# Editing an antibody Fv against a Myxococcota antibiotic biosynthesis monooxygenase

The surface this antibody covers is mostly helical. One stretch offers leucine, phenylalanine, methionine and alanine side chains, while another mixes alanines with charged residues and ends at a tryptophan. The target is an antibiotic biosynthesis monooxygenase from Myxococcota, possibly a single domain of it.

Target sequence: MNEEIVWTLDGDIREGKQDELRALLSRASESVESEEAGTLGWEMFLSEDGTKLHALERYADSKAALAHLGGFAKIAKDFMAMVEVTGFAVYGAASEELRAAIADWQPRYHAPFGGFRR

Starting Fv: VH: EVQLVESGAEVKKPGASVKVSCKASGYNFTVGVLHWVRQAPGQRLEWMGWILPKDGKAKYSQKFQDRVTITRDTSASTAYMELSSLRSEDTAIYYCARLGSLLASYRPGISEEELGYWGQGTLVTVSS VL: QSALTQPASVSGSPGQSITISCTGTSSDVGFLNFLSWFQQHPGKAPKLMLYDVSNRPSGVSSRFSGSKSGNTASLTISGLQAEDEADYYCSSFNSNIELVFGGGTKLTVL

Here is the predicted structure of the unmutated complex.
């Protein structure tokens, strides 16, 4: 069974915060890459006009996604001061534990339906 | 103004079952996690389990997993905790609580004032 | 159910500062920043004083502060007042997303 969890997070970058956000995400990316073996991808994208953030994150399984939440907690206050989150979507068969951990975020869950990933 | 209103006190005999209800208002009942926690007289708080009201899935403390069932009725915005095979040491106040999930305080659109709410408690007395 | 370790009691005089510790493991207190402190007066339901280690809900006095280092969290109450006399519990999620409480600390204001 494919146990990978992918999620996306969309947000509006608050006025004047793009440079600070870039610095925060650069430091976070280094930490995630060095410390989280179960985080298989952690990618941040900018809209063409530079006003919106789109995160694309891939985890080996629900436990790896849970472990990443610990790292995010360290920066969450600063992140939310710079970004107004407007969307959160989860793809894969998220465990009950992962669902409980993020339940107040009201993610839109999407179960596997077809296709493949290499 | 989150409110969790529990059912009234109960007196039970050993071996019986009890079912405590917890009616939620002031927030979207299907959002987040709802906990059941008990406290015997003069004792510490003990976690019994949680339920995800959105889908009805529950997780139980290892201590209680053989005797506790947590359910909900979303149309009534109400959760239930049933404890079977009661013993005298089950005499306690039983609370439902909305304590939040991981990072709940950072969720867009949730007020920090919507978390940390407890029901008033339901005294269950088990005596022969 | 495992418990987080708290001192059974602490005491202080009005106006002083006191600190209550809450020690767990890397699988709970050291795992995530979901760590809360509850105040409980006799006969009352617990009241949330701090969440996510150090955040205060609206209506909680700035005399209450929190911190965490490794597997130990701390609640500090400055300017101690008589109404602070209560039981205090910490709680955390563990790595299995089970809620774990501390054993509780009785605070006496002398």
């Amino acid at each position: 069974m494919n146990e990978e969890i992918v999620w996306t997070l969309d947000g509006d970058i608050r006025e004047g915060k793009q440079d600070e956000l870039r610095a925060l995400l650069s430091r976070a990316s280094e930490s995630v890459e060095s410390e989280e073996a179960g985080t298989l991808g952690w990618e941040m994208f900018l809209s063409e006009d530079g006003t919106k953030l789109h995160a694309l994150e891939r985890y080996a399984d629900s436990k790896a996604a849970l472990a990443h939440l610990g790292g995010f907690a360290k920066i969450a206050k600063d992140f939310m001061a710079m970004v107004e989150v407007t969307g959160f979507a989860v793809y894969g068969a998220a465990s009950e534990e992962l669902r409980a951990a993020i339940a107040d975020w009201q993610p839109r869950y999407h179960a596997p339906f077809g296709g493949f990933r290499r | 103004e989150v409110q969790l209103v529990e059912s009234g006190a109960e007196v039970k005999k050993p071996g019986a079952s009890v079912k405590v209800s917890c009616k939620a208002s002031g927030y979207n009942f299907t959002v987040g996690v709802l906990h059941w926690v008990r406290q015997a007289p003069g004792q510490r708080l003990e976690w019994m389990g949680w339920i995800l009201p959105k889908d009805g899935k529950a997780k139980y403390s290892q201590k209680f997993q053989d005797r506790v069932t947590i359910t909900r009725d979303t149309s009534a915005s109400t959760a239930y905790m049933e404890l079977s095979s009661l013993r005298s040491e089950d005499t306690a106040i039983y609370y439902c609580a909305r304590l939040g999930s991981l990072l709940a305080s950072y969720r867009p659109g949730i007020s920090e004032e919507e978390l940390g709410y407890w029901g008033q408690g339901t005294l269950v007395t088990v005596s022969s | 159910q495992s418990a987080l370790t708290q001192p059974a009691s602490v005491s202080g005089s009005p106006g002083q500062s006191i600190t209550i510790s809450c020690t767990g493991t890397s699988s709970d207190v050291g795992f995530l920043n979901f760590l809360s402190w509850f105040q409980q007066h006799p006969g009352k339901a617990p009241k949330l004083m701090l969440y996510d280690v150090s955040n205060r809900p609206s209506g909680v006095s700035s005399r209450f502060s929190g911190s965490k280092s490794g597997n130990t969290a701390s609640l500090t109450i400055s300017g101690l007042q008589a109404e602070d006399e209560a039981d205090y519990y910490c709680s955390s999620f563990n790595s299995n997303i089970e809620l774990v409480f501390g054993g509780g600390t009785k605070l006496t204001v002398l």

Residues are numbered sequentially along each chain, without an antibody numbering scheme. All structures and binding outcomes here come from computation, not measurement.

At the start, heavy-chain CDR-H3 reaches from the target's Phe72 to its Asp104 and Trp105, CDR-H2 meets target residues Glu96 to Ala100, and the light chain covers target residues Leu66 to Ala73. Each design is built on, and compared with, the best so far, called the template.

## Heavy-chain G32Y + Y106L

With G32Y + Y106L, predicted affinity for the target falls sharply. Heavy-chain Gly32 only grazes the target's Ala103 and Asp104, whereas tyrosine presses against Asp104. Leucine at 106 trades the tyrosine's contacts with target Lys77 and Met80 for Phe72 and Trp105. Heavy-chain Arg98 loses its salt bridge to Asp104, although heavy-chain Arg107 gains one. Crowding near that aspartate is a plausible cause, but the edits cannot be separated.

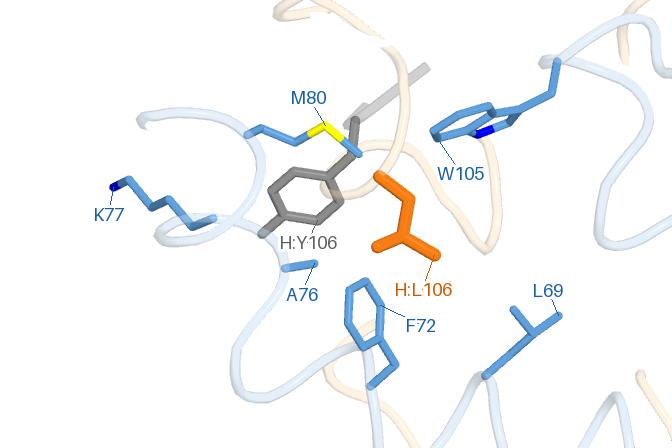
Heavy-chain Y106L, with the old side chain in gray, the new one in orange, and target residues including Phe72, Ala76, Met80 and Trp105 in blue. Only one of the repeated predictions is pictured each time, with dashes for its possible hydrogen bonds; some don't hold up in repeat predictions, and the text doesn't count them.

## Heavy-chain L102F + I110L

The modelled outcome of L102F + I110L is a more stable complex. Heavy-chain Leu102 rests on the target's Ala101. Phenylalanine keeps the backbone hydrogen bond to that residue, adds one to target Trp105, and packs against target Leu69, Phe72 and Ala73. Leucine at 110 touches target Asp104 just as isoleucine does. A ring filling a nonpolar patch is the likely explanation, though it is not tested alone. Both edits enter the template.

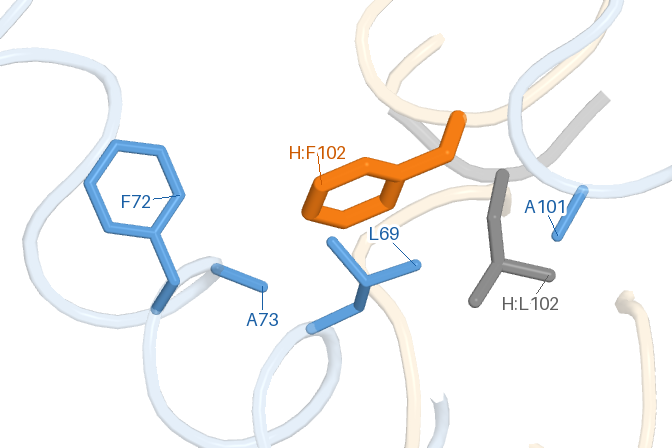
Heavy-chain L102F beside the target's Leu69, Phe72, Ala73 and Ala101.

## Heavy-chain R98T + L115K

The interaction made by the R98T + L115K variant is predicted to lose much of the template's strength. Heavy-chain Arg98 forms a salt bridge with the target's Asp104, which short, neutral threonine cannot replace. Lysine at 115 brings a positive charge but finds no lasting contact, where leucine at least brushes Asp104. The missing charge pair probably matters, though the lysine may also contribute.

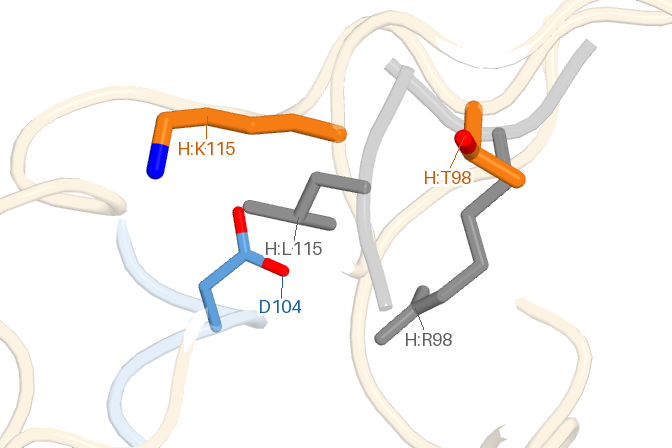
Heavy-chain R98T + L115K near the target's Asp104.

## Heavy-chain L103I

Swap in L103I and the Fv is expected to bind far more weakly. Heavy-chain Leu103 lies against the target's Phe72 and Ala76, but isoleucine reaches only Phe72. Neighboring heavy-chain Ser101 and Phe102 also lose hydrogen bonds to the target's backbone. Isoleucine is leucine's isomer, but it branches closer to the main chain, so the loss suggests that shape matters here as well as hydrophobicity.

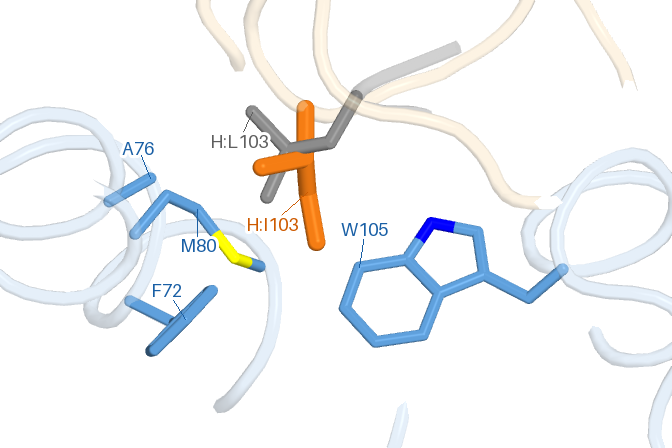
Heavy-chain L103I among the target's Phe72, Ala76, Met80 and Trp105.

## Heavy-chain L115D

Variant L115D shows a loss in computed affinity. Replacing the lightly touching leucine with aspartate puts a negative charge close to the target's Asp104. Repulsion is the natural reading, and a new salt bridge from heavy-chain Arg107 to Asp104 apparently does not compensate.

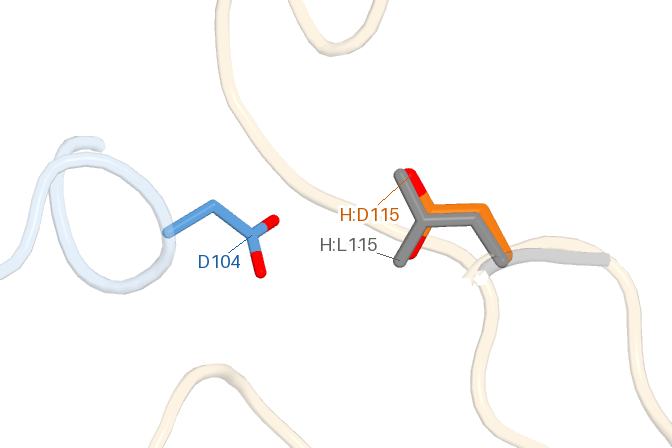
Heavy-chain L115D near the target's Asp104.

## Heavy-chain L115F

With L115F, predicted affinity rises. Phenylalanine makes no lasting target contact, not even leucine's faint one with Asp104, so the contacts do not explain the gain. It might support the CDR-H3 loop from within the antibody, but that is conjecture. The edit joins the template.

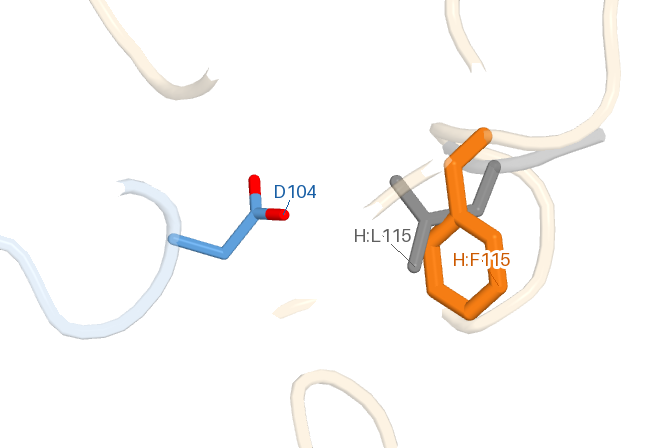
Heavy-chain L115F and the target's Asp104.

## Heavy-chain R107P

The computed outcome of R107P is a strongly destabilized complex. Heavy-chain Arg107 hydrogen-bonds to the backbone of the target's Asp104 and lies against its Trp105. Proline touches both but cannot donate a hydrogen bond, and it restricts the loop's backbone. Heavy-chain Phe102 also loses its packing on target Phe72 and Ala73, suggesting that the disturbance spreads along the loop.

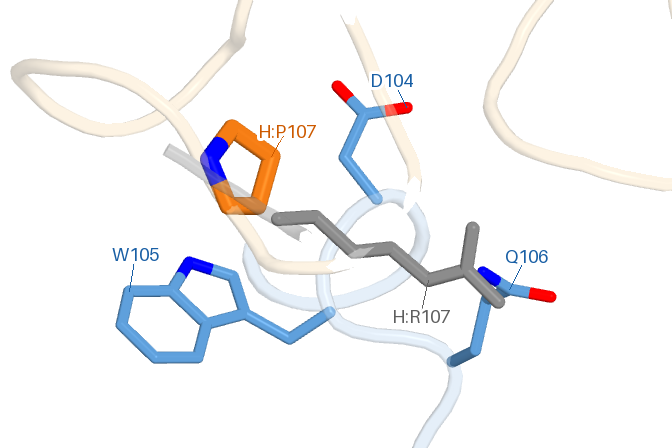
Heavy-chain R107P beside the target's Asp104, Trp105 and Gln106.

## Heavy-chain S101P + light-chain F31G

The interaction made by the S101P + F31G variant is modelled as far weaker than the template's. Heavy-chain Ser101 hydrogen-bonds to both the side chain and backbone of the target's Asp104, while light-chain Phe31 covers target Leu66 and Gly70. Proline lacks serine's hydroxyl and backbone NH, and glycine has no side chain to pack. Neither holds a contact, and the antibody shifts on the target. Either edit could be responsible.

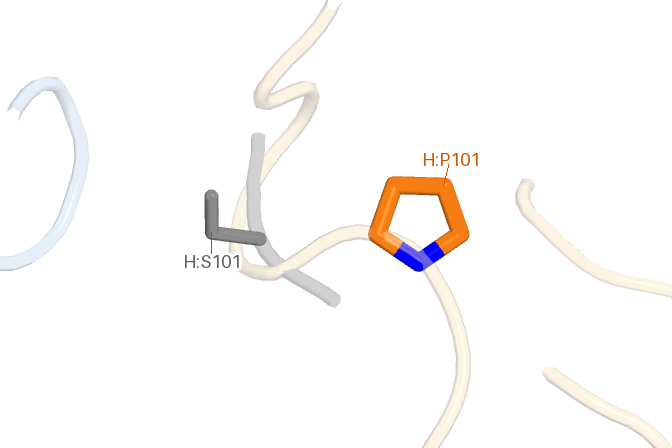
Heavy-chain S101P, with the old binder laid onto the new pose and no target residue near enough to draw.

## Heavy-chain K57Y

Swap in K57Y and the Fv is predicted to bind about as well as the template. Lysine and tyrosine both lean on the target's Glu96, and although heavy-chain Trp50 loses its contact there, a positive charge at 57 appears dispensable. The template keeps its lysine.

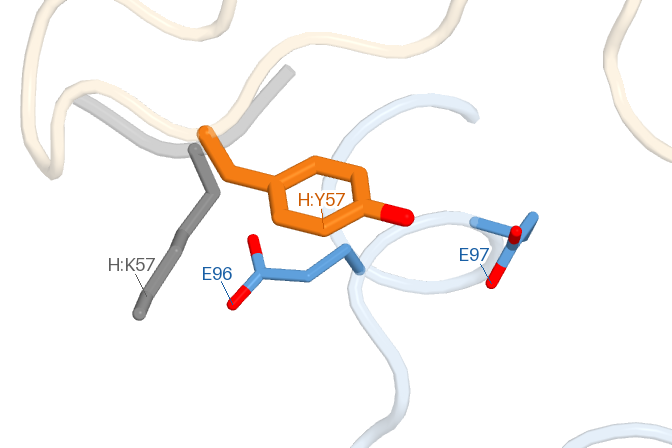
Heavy-chain K57Y next to the target's Glu96 and Glu97.

## Heavy-chain D55Y + light-chain N33D

Variant D55Y + N33D shows a gain in predicted affinity. Heavy-chain Asp55 hardly reaches the target's Arg99, whereas the longer tyrosine both packs against it and hydrogen-bonds to it. Light-chain Asp33 still touches target Ala73 but gives up the asparagine's hydrogen bond to its backbone. Heavy-chain Leu103 gains a backbone hydrogen bond to target Trp105. The tyrosine looks like the main contributor, though no design isolates it. Both edits are carried forward.

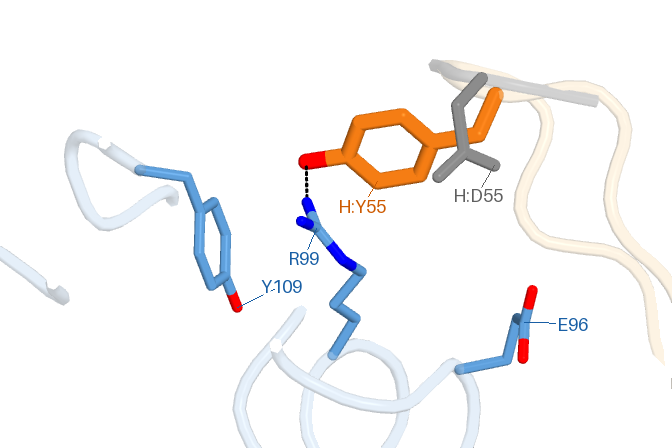
Heavy-chain D55Y with the target's Glu96, Arg99 and Tyr109.

## Heavy-chain L52M + light-chain F31V

With L52M + F31V, computed affinity falls. Methionine at heavy-chain 52 keeps leucine's contacts with the target's Glu96, Arg99 and Ala100, although heavy-chain Tyr55 stops packing on Arg99. Valine at light-chain 31, like glycine earlier, fails to hold target Leu66 and Gly70. That position may need a large side chain, but both substitutions come paired with other edits.

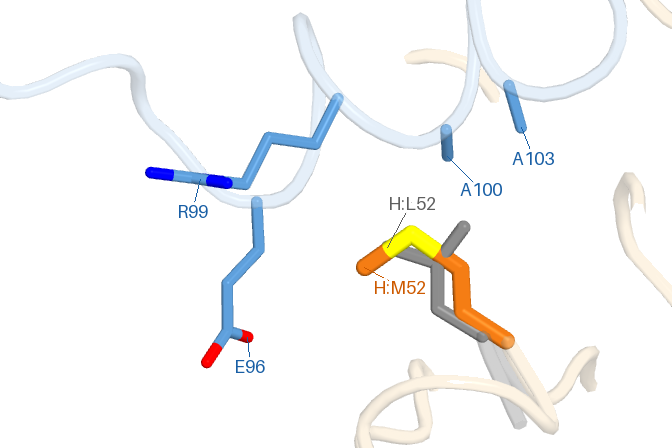
Heavy-chain L52M over the target's Glu96, Arg99, Ala100 and Ala103.

## Heavy-chain Y55R + Y106I

The predicted outcome of Y55R + Y106I is a complex of about the same stability. Arginine at 55 gains a salt bridge to the target's Glu96, but loses the hydrogen bond to Arg99 and sits near that residue's positive charge. Isoleucine at 106 keeps the tyrosine's contacts with target Met80 and Trp105 and adds Phe72 and Val85. Gains and losses may cancel, and the template stays.

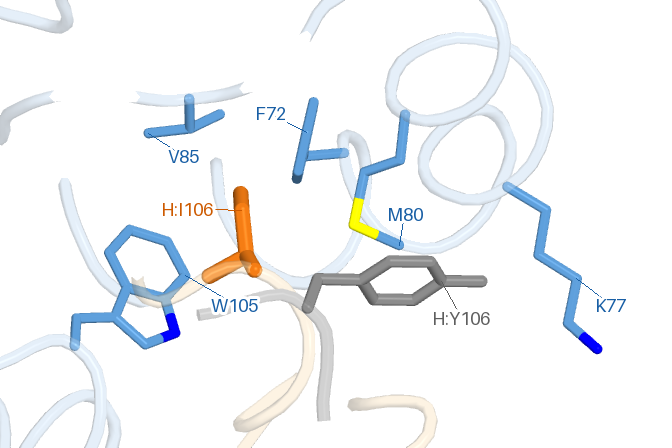
Heavy-chain Y106I among the target's Phe72, Met80, Val85 and Trp105.

## Heavy-chain R107F + P108L

The interaction made by the R107F + P108L variant is expected to lose a great deal of strength. In this template, heavy-chain Arg107 hydrogen-bonds to the backbone of target Asp104 and Trp105, and to Gln106. Phenylalanine instead packs on target Met80, Val85 and Trp105, while leucine at 108 leaves the proline's place on Trp105 for target Thr86. As with R107P, nonpolar contact seems a poor substitute for arginine's hydrogen bonding, though removing Pro108 may also unsettle the loop.

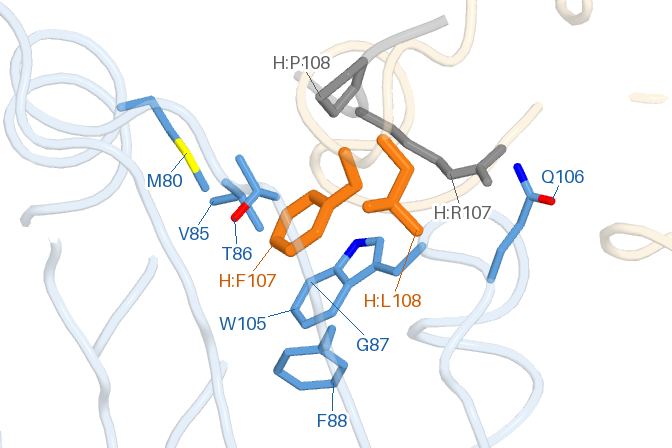
Heavy-chain R107F + P108L near the target's Met80, Val85, Thr86, Trp105 and Gln106.

## Heavy-chain G32I + R98K

Swap in G32I + R98K and the Fv becomes a much weaker predicted binder. Isoleucine at 32 pushes against the target's Asp104, which glycine merely grazes. Lysine at 98 retains arginine's charge but not its salt bridge to Asp104. Its shorter reach, crowding from position 32, or both could account for this.

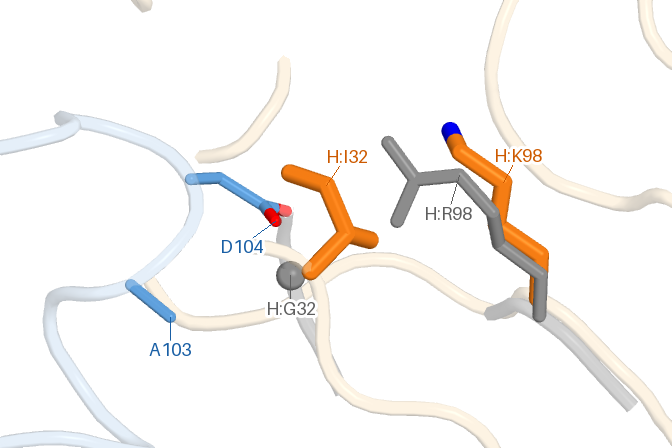
Heavy-chain G32I + R98K beside the target's Ala103 and Asp104.

## What the target wants

The best design carries heavy-chain D55Y + L102F + I110L + L115F and light-chain N33D. It is predicted to bind far better than the starting Fv, with a confidently modelled interface.

Final Fv: VH: EVQLVESGAEVKKPGASVKVSCKASGYNFTVGVLHWVRQAPGQRLEWMGWILPKYGKAKYSQKFQDRVTITRDTSASTAYMELSSLRSEDTAIYYCARLGSFLASYRPGLSEEEFGYWGQGTLVTVSS VL: QSALTQPASVSGSPGQSITISCTGTSSDVGFLDFLSWFQQHPGKAPKLMLYDVSNRPSGVSSRFSGSKSGNTASLTISGLQAEDEADYYCSSFNSNIELVFGGGTKLTVL

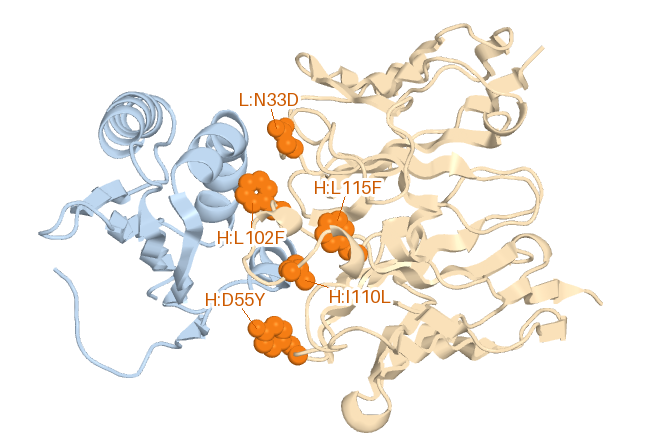
The whole final complex, with the target pale blue, the binder pale orange, and side chains that differ from the start as orange spheres.

The predictions favor a polar network around the target's Asp104 to Gln106, supplied by heavy-chain Arg98, Ser101 and Arg107. Beside it, they favor closely fitted nonpolar side chains: heavy-chain Phe102 and Leu103 on the patch around target Phe72, and light-chain Phe31 over target Leu66 and Gly70. Tyrosine at heavy-chain 55 suits target Arg99, and phenylalanine is preferred at heavy-chain 115 despite lacking direct contact. Heavy-chain 57 accepts tyrosine, and 55 and 106 tolerate a joint change to arginine and isoleucine.

The predictions disfavor a negative charge at heavy-chain 115, isoleucine at 103 and proline at 107. With less certainty, because the edits come in pairs, they also argue against bulk at heavy-chain 32, replacing heavy-chain Arg98, proline at heavy-chain 101 and a smaller side chain at light-chain 31.